User: What surface of the target does this minibinder cover? The target is Mini-ribonuclease 3 from Paenibacillaceae.

Target sequence: MKEILKASRSTFEMNRKVELIPPLALAYIGDSVYELFIRHCLLTRPNLKPHHLQKQAVSYVSATAQAAALTRLMPHLTETEQDVVRRGRNAKSGTIPKSATVSDYRHSTALEALIGHLYLSDEHDRLVEIMRYIIEEDEE

Starting binder: SRRELIDFILEGFRVVLTLERLLAQGRYDEALEVIRAYRKAAAADAAAEADDDDADEKEIRRNTRRYMSRYLKDAIRYINKEKKKQQ

In silico complex, binder last:
Amino acid sequence: MKEILKASRSTFEMNRKVELIPPLALAYIGDSVYELFIRHCLLTRPNLKPHHLQKQAVSYVSATAQAAALTRLMPHLTETEQDVVRRGRNAKSGTIPKSATVSDYRHSTALEALIGHLYLSDEHDRLVEIMRYIIEEDEE
Amino acid sequence: SRRELIDFILEGFRVVLTLERLLAQGRYDEALEVIRAYRKAAAADAAAEADDDDADEKEIRRNTRRYMSRYLKDAIRYINKEKKKQQ
Repeated sequence: MKEILKASRSTFEMNRKVELIPPLALAYIGDSVYELFIRHCLLTRPNLKPHHLQKQAVSYVSATAQAAALTRLMPHLTETEQDVVRRGRNAKSGTIPKSATVSDYRHSTALEALIGHLYLSDEHDRLVEIMRYIIEEDEE
Repeated sequence: SRRELIDFILEGFRVVLTLERLLAQGRYDEALEVIRAYRKAAAADAAAEADDDDADEKEIRRNTRRYMSRYLKDAIRYINKEKKKQQ
């Protein structure tokens, strides 16, 4: 966990404004933040017992699951957040994982760009709110 | 309750995000305040634990507190090292 974000401690305070960061760069850091979230949930349960939180964490790691989560989130996003999602969805990557459709990959990249945007903007309460929405959907 | 357990886990996550950004920005006194506030909340959580609480939920809360304690100790160590460089 410590190593996922430690490199950012010396780098990001020298970076340009968050709105100027390219969507794939936002997705790069957002991937790490999302993985941190998943690991945080799993590491509180070291024995990996059957548990609701573990099932939710596993269900969110795939591009398909991230795409579904983003679709459910869209009506709850602000206009600025929807713009970040659109930019992330429209960003082109050179390689798409074989196990994902083009649509799922673009949506997962968009979710990660949103997460990266919120993290670098220091919108931590909002980021937790979004994460709560994602995890609580399975509890209803 | 399950919702209260999720709240507790997510508060730890929020604290980690907050601290990583404060540390990256060199805002060490603010980081120390966040650490102190979490330690107070964690102590209150431990004191509120009841024998009839769900065993799995108790284990998750204890693991969360243990994990956060190690992270916060490392954060304090980092702050002390960085403050020494600035002197």

Expert: It covers a mostly helical surface with a hydrophobic center and charged edges. All structures and effects described here are computed predictions, not measurements.

The binder's first helix lays Leu10, Phe13 and Leu17 across target Leu36, Phe37, Tyr119, Leu127 and Val128, with salt bridges on either side. Its third helix reaches the region around target Thr44.

User: Assume Ile6→Val/Arg14→His/Glu20→Arg is introduced into the binder. Is binding predicted to drop?

Expert: Yes, it is predicted to drop sharply, with no reliable placement on the target. In the starting first helix, Ile6 makes little contact, while Arg14 pairs with target Asp125 and Glu20 with target Arg9. Histidine is mostly uncharged and Arg20 would face a like charge, so both salt bridges are probably lost.

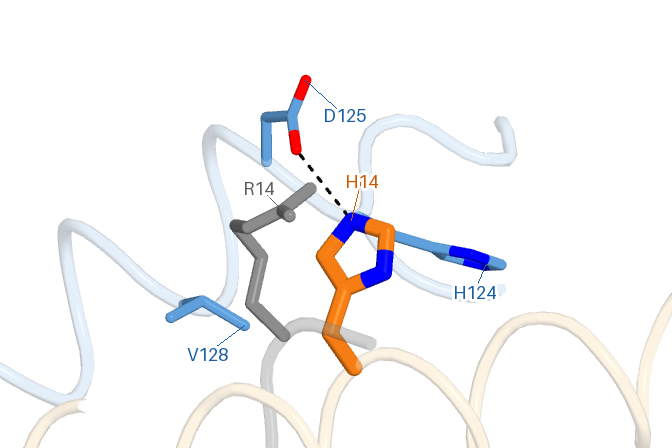
Arg14→His near target His124, Asp125 and Val128, with the old side chain gray, the new one orange and the target's residues blue. Each close-up shows one of several predicted models, with close polar atoms joined by dashes; the discussion ignores those that don't recur across predictions.

User: Does binding get worse or better with Arg3→Pro/Phe13→Trp/Gln25→Ile?

Expert: Much worse, most likely, and the bound arrangement becomes uncertain. Phe13 sits against target Leu36, Phe37 and His40, where tryptophan may be too large. Proline cannot keep Arg3's salt bridge to target Glu136, nor isoleucine Gln25's hydrogen bond to target Asp122. Any of the three could be responsible.

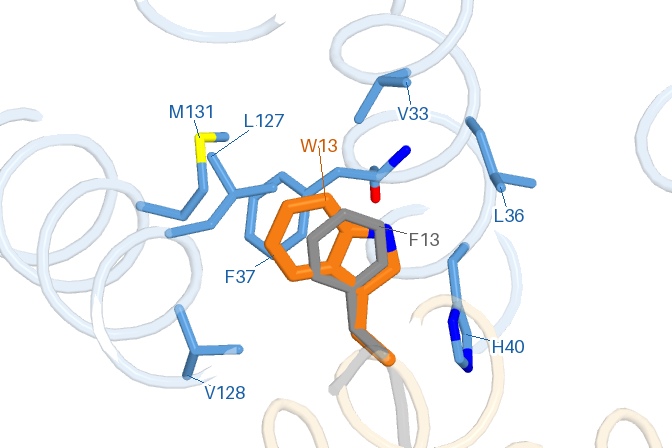
Phe13→Trp among target Leu36, Phe37 and His40.

User: Would you expect Gln25→Lys/Thr64→Ile to loosen the binder's hold?

Expert: No, the predicted hold tightens, making this the best design so far. In the first helix, Lys25 turns the hydrogen bond with target Asp122 into a salt bridge. In the third, position 64 and its neighbor Asn63 lose contact with target Thr44. The new charge pair plausibly outweighs that loss, though neither change is tested alone.

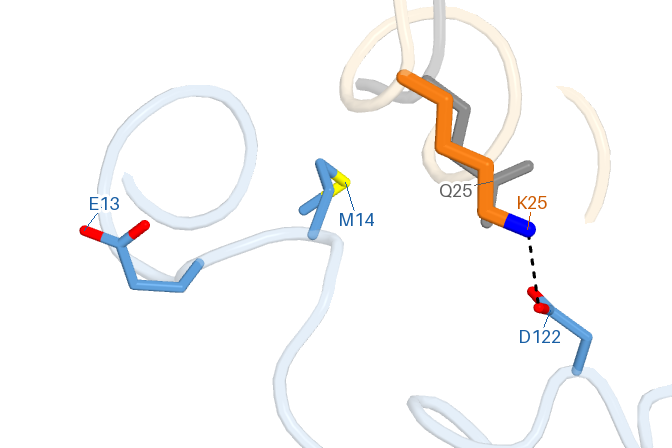
Gln25→Lys near target Glu13, Met14 and Asp122.

User: On that new background, does Arg2→His/Arg14→Pro improve recognition of the target?

Expert: No, predicted recognition worsens greatly, and no dependable complex emerges. Before the change, Arg2 pairs with target Glu139 and Arg14 rests on target Val128. Proline lacks the backbone hydrogen a helix needs, so at position 14 it may distort the main binding helix.

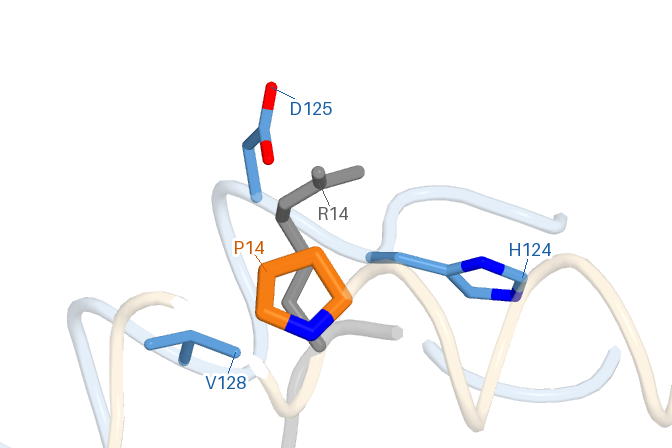
Arg14→Pro beside target His124, Asp125 and Val128.

User: Suppose Arg21→Ala/Ile60→Val is introduced. Is binding predicted to fall?

Expert: Yes, it is predicted to fall steeply. Arg21, in the first helix, lies against target Tyr119 and His124, hydrogen-bonds to the backbone of target Leu120 and pairs with target Asp122. Alanine keeps almost none of this, and binder Thr18 loses its hydrogen bond to target His124. Val60 still meets target Thr44, so losing arginine is the likelier cause.

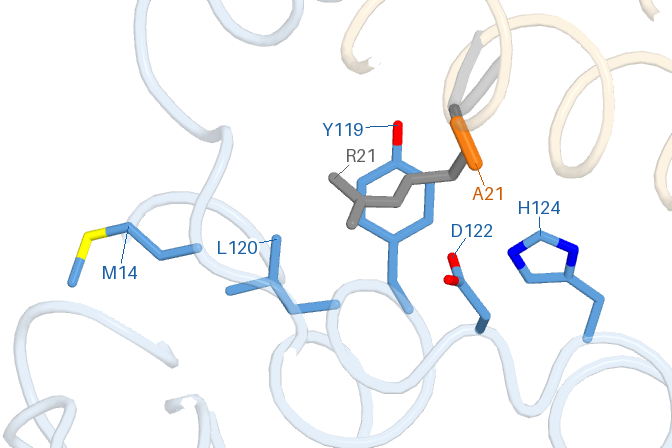
Arg21→Ala near target Tyr119, Leu120, Asp122 and His124.

User: Can you tell me whether binding gets worse or better with Glu20→Asp/Arg21→Leu/Tyr78→Phe?

Expert: Far worse, by prediction, with no trustworthy binding position. Leucine cannot supply Arg21's salt bridge or hydrogen bond. Glu20 and Tyr78 both contact target Arg9, and the shorter aspartate may reach it less well despite keeping the charge.

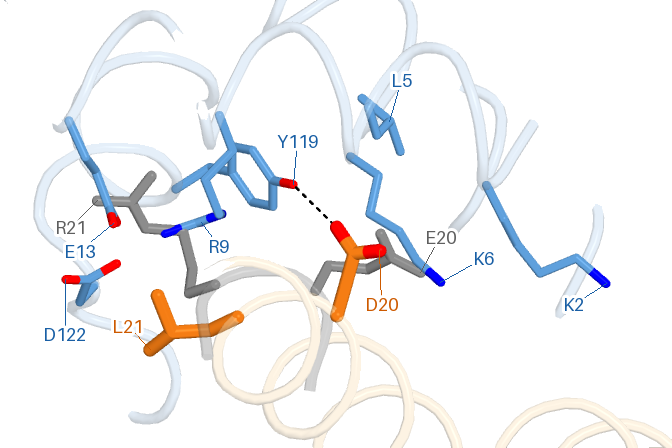
Arg21→Leu and Glu20→Asp with target Leu5, Arg9, Tyr119 and Asp122.

User: Would you expect Leu19→Ile to weaken the hold?

Expert: No, the modelled hold strengthens, and this becomes the best design so far. Neither side chain at this first-helix position keeps contact with the target. Elsewhere, binder Asn63 regains target Thr44, while binder Thr18 loses its hydrogen bond to target His124. These contacts do not clearly explain the gain.

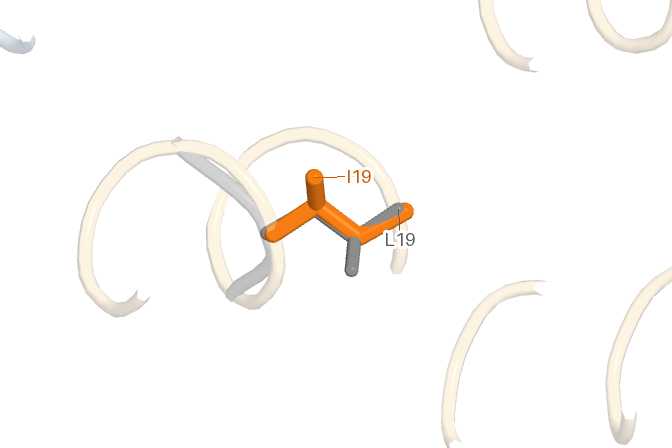
Leu19→Ile, with no target residue near enough to draw.

User: Does Leu17→Ile/Ile60→Met/Tyr67→His confer improved recognition?

Expert: Yes, predicted recognition improves, and all three changes carry forward. Ile17 keeps target Tyr119, His124 and Leu127, and Met60 keeps target Thr44, Arg45 and Pro46. Position 67 shifts from target His40 to Met1 and Leu43. Binder Leu10 and Thr18 gain packing against target Phe37 and His124, respectively. A closer overall fit is plausible, but no single change can take the credit.

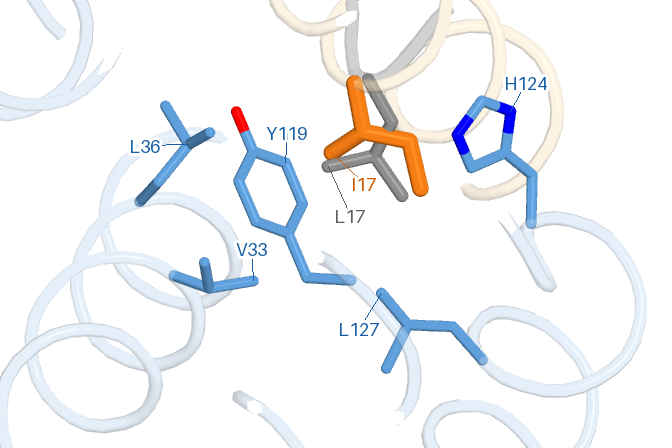
Leu17→Ile among target Tyr119, His124 and Leu127.

User: Assume Ile17→Leu/Thr18→Arg/Met60→Ile is made. Is binding predicted to drop?

Expert: Yes, it is predicted to drop. Thr18 packs and hydrogen-bonds against target His124, which the long arginine only grazes. Leu17 keeps the same partners, while Ile60 loses target Arg45. The cost could come from the arginine, the two reversions, or both.

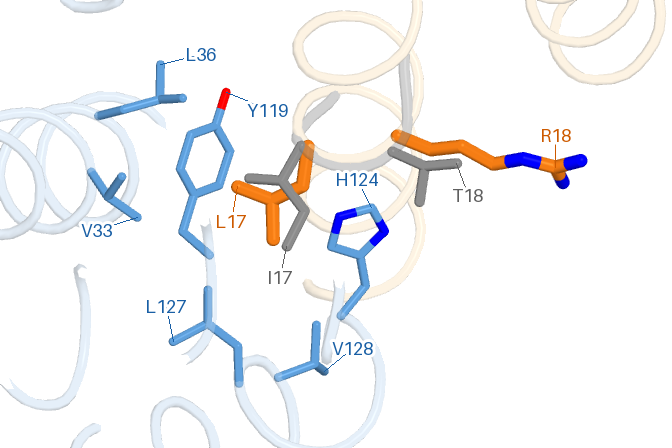
Ile17→Leu and Thr18→Arg near target Tyr119, His124 and Leu127.

User: Is binding worse or better with His67→Tyr/Tyr71→Glu?

Expert: Most likely neither, so the best design so far stays. Tyr67 keeps target Leu43 and trades target Met1 for His40, while Glu71 retains little of tyrosine's contact with that methionine. The first helix gains packing but loses backbone hydrogen bonds to target His40, so the effects may cancel.

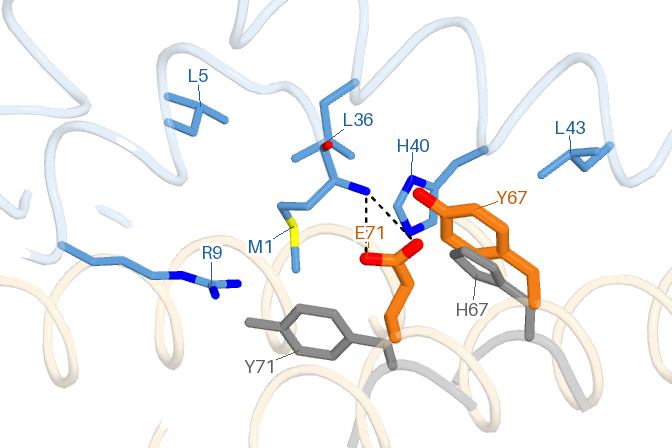
His67→Tyr and Tyr71→Glu near target Met1, His40 and Leu43.

User: Would Arg2→Met/Arg14→Glu/Thr18→Asp loosen the hold?

Expert: Yes, the predicted hold loosens drastically, and the candidate cannot be placed with confidence. The changes remove the charges that pair with target Glu139 and Asp125, along with the threonine that bonds to target His124. Two new acids near that aspartate would probably repel it.

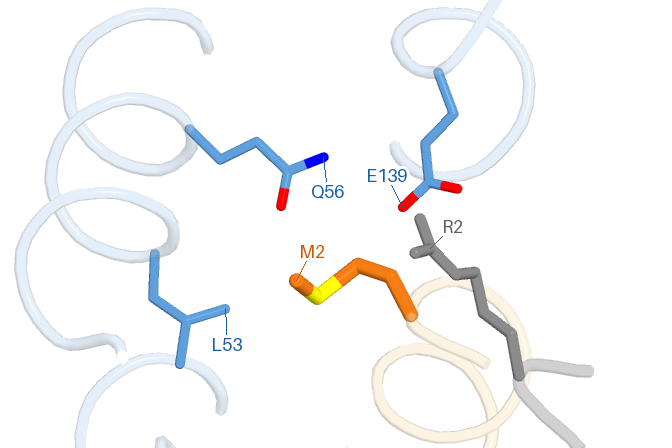
Arg2→Met, overlaid on the earlier design's pose, near target Leu53, Gln56 and Glu139.

User: Does Asp7→Leu/Arg14→Ile/Glu20→Met improve recognition?

Expert: No, computed recognition is far poorer, with no convincing complex. The original side chains form salt bridges with target Arg132, Asp125 and Arg9, respectively. Hydrophobic replacements would leave those charges without these partners, which suggests that greasy contact is no substitute at the edges.

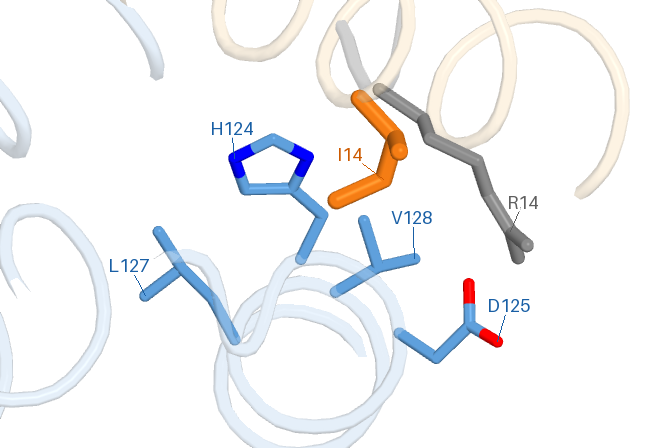
Arg14→Ile, overlaid on the earlier design's pose, near target Asp125 and Val128.

User: Suppose His67→Tyr is introduced alone. Is binding predicted to drop?

Expert: No, it is predicted to stay about level, and histidine is retained. Tyrosine again keeps target Leu43 and exchanges target Met1 for His40. Either ring seems to serve, hinting that the earlier three-change gain owes more to binder Ile17 or Met60.

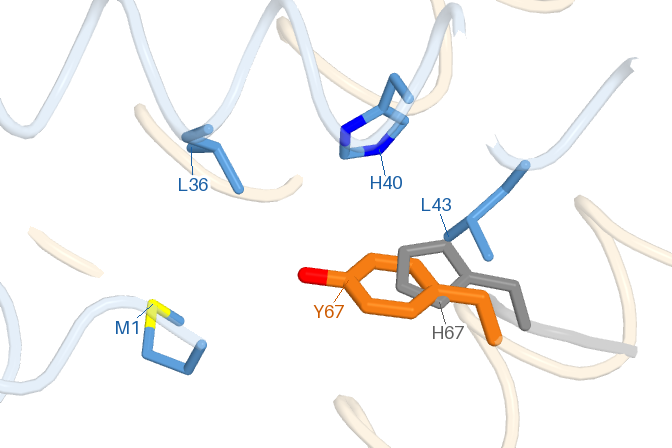
His67→Tyr among target Met1, Leu36, His40 and Leu43.

User: Does binding get worse or better with Leu10→Lys/Met60→Asp?

Expert: Much worse, the prediction says, leaving the binder's position unresolved. Leu10 nestles against target Phe37, Val128 and Arg132, where lysine would probably bury a charge beside another positive one. Aspartate would also give up methionine's long nonpolar reach along target Thr44, Arg45 and Pro46.

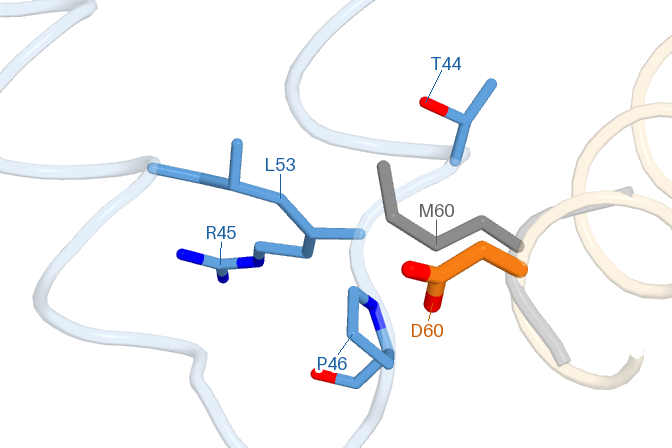
Met60→Asp, overlaid on the earlier design's pose, near target Thr44, Arg45 and Pro46.

User: Would you expect Gly12→Ala/Asp56→Ser/Tyr71→Trp to loosen the hold?

Expert: Yes, the modelled hold loosens greatly. In the third helix, Ser56 loses aspartate's salt bridge to target Lys49, and Trp71 loses contact with target Met1. Ala12, like glycine, only brushes target His40, but binder Ile9 and Phe13 lose their backbone hydrogen bonds to it. Their added packing apparently does not compensate.

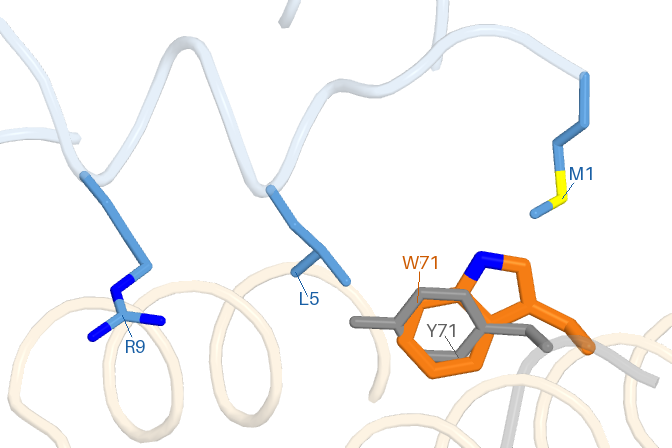
Tyr71→Trp near target Met1, Leu5 and Arg9.

User: Does Asp7→Tyr/Asn63→Gln/His67→Phe confer better recognition?

Expert: No, predicted recognition worsens severely, and the new contacts are uncertain. Tyrosine cannot keep Asp7's salt bridge to target Arg132, and the longer glutamine may disrupt Asn63's hydrogen bonds to the backbone of target Thr44 and Arg45. Since position 67 accepts tyrosine, phenylalanine seems a lesser suspect.

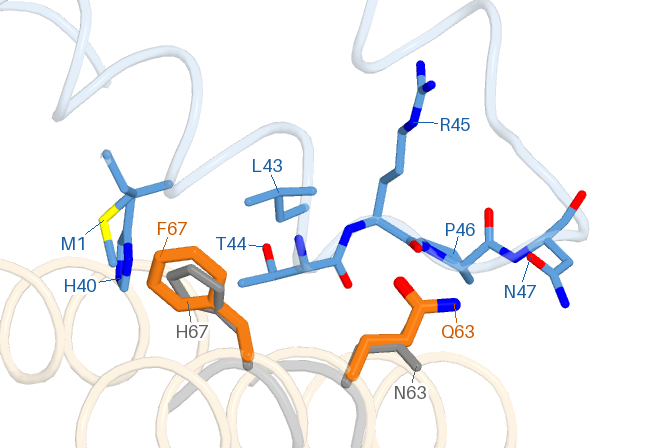
Asn63→Gln and His67→Phe, overlaid on the earlier design's pose, near target Leu43, Thr44 and Arg45.

User: Assume Arg2→His/Leu23→Trp/Tyr78→Glu is introduced. Is binding predicted to fall?

Expert: No, it is predicted to stay roughly level, and the changes are not kept. His2 loses the bridge to target Glu139, and Glu78 leaves target Arg9, which Trp23 still covers as leucine does. Binder Phe13 gains packing and Arg21 gains a bridge to target Glu13, possibly offsetting those losses.

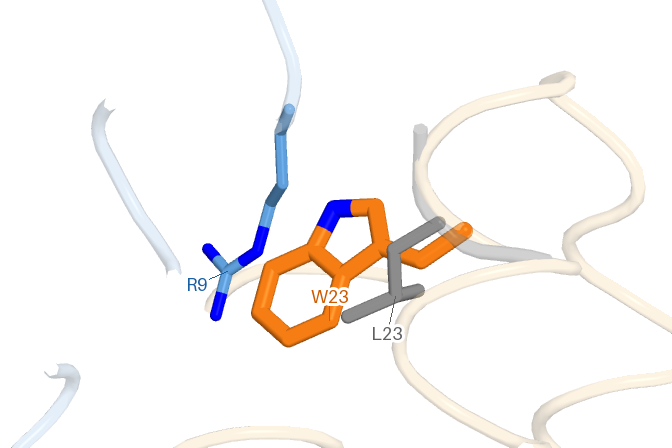
Leu23→Trp beside target Arg9.

User: Is binding worse or better with Arg14→Phe/Glu20→His/Tyr78→Phe?

Expert: Far worse, most likely, with no reliable bound structure. The new rings at 14 and 20 lack the charges that pair with target Asp125 and Arg9. That probably matters more than removing a hydroxyl from Tyr78, which also lies against target Arg9.

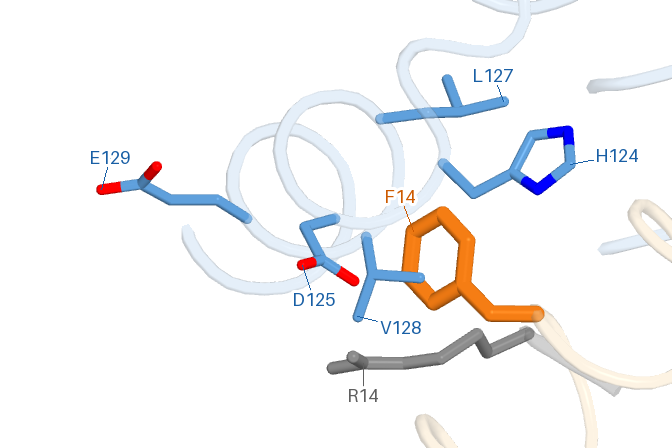
Arg14→Phe, overlaid on the earlier design's pose, near target His124, Asp125 and Val128.

User: Which design is best overall?

Expert: The one carrying Leu17→Ile/Leu19→Ile/Gln25→Lys/Ile60→Met/Thr64→Ile/Tyr67→His. It is predicted to bind far better than the start, with a confidently modelled interface.

Final binder: SRRELIDFILEGFRVVITIERLLAKGRYDEALEVIRAYRKAAAADAAAEADDDDADEKEMRRNIRRHMSRYLKDAIRYINKEKKKQQ

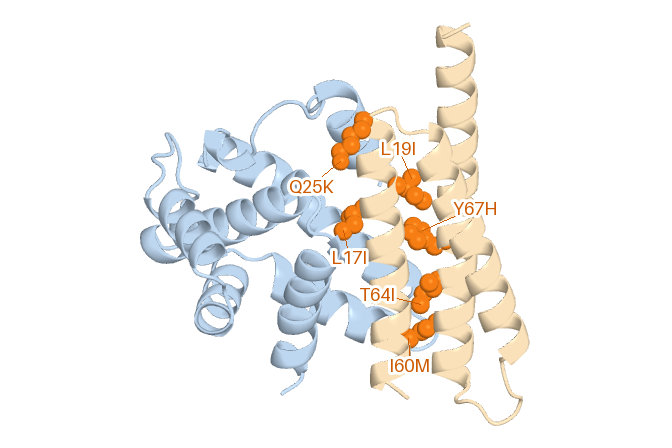
The final complex, with the target pale blue, the binder pale orange and side chains that differ from the start as orange spheres.

User: What does this target want from a binder?

Expert: The predictions favor a helix with hydrophobic Leu10, Phe13 and Ile17 on the nonpolar center, bordered by complementary charges: Asp7 for target Arg132, Arg14 for target Asp125, Glu20 for target Arg9, and Arg21 and Lys25 for target Asp122. Small, polar Thr18 suits target His124.

On the third helix, they favor Asp56 opposite target Lys49, with nonpolar Met60 and hydrogen-bonding Asn63 along the stretch around target Thr44. Binder position 67 accepts histidine or tyrosine, and positions 2, 23 and 78 show some latitude.

Most candidates combine changes, so these individual roles are inferences. The predictions argue against putting charge in the hydrophobic center, placing proline within the first helix, or disturbing the salt bridges at binder positions 7, 14, 20 and 21: every candidate that alters one of those four fares far worse.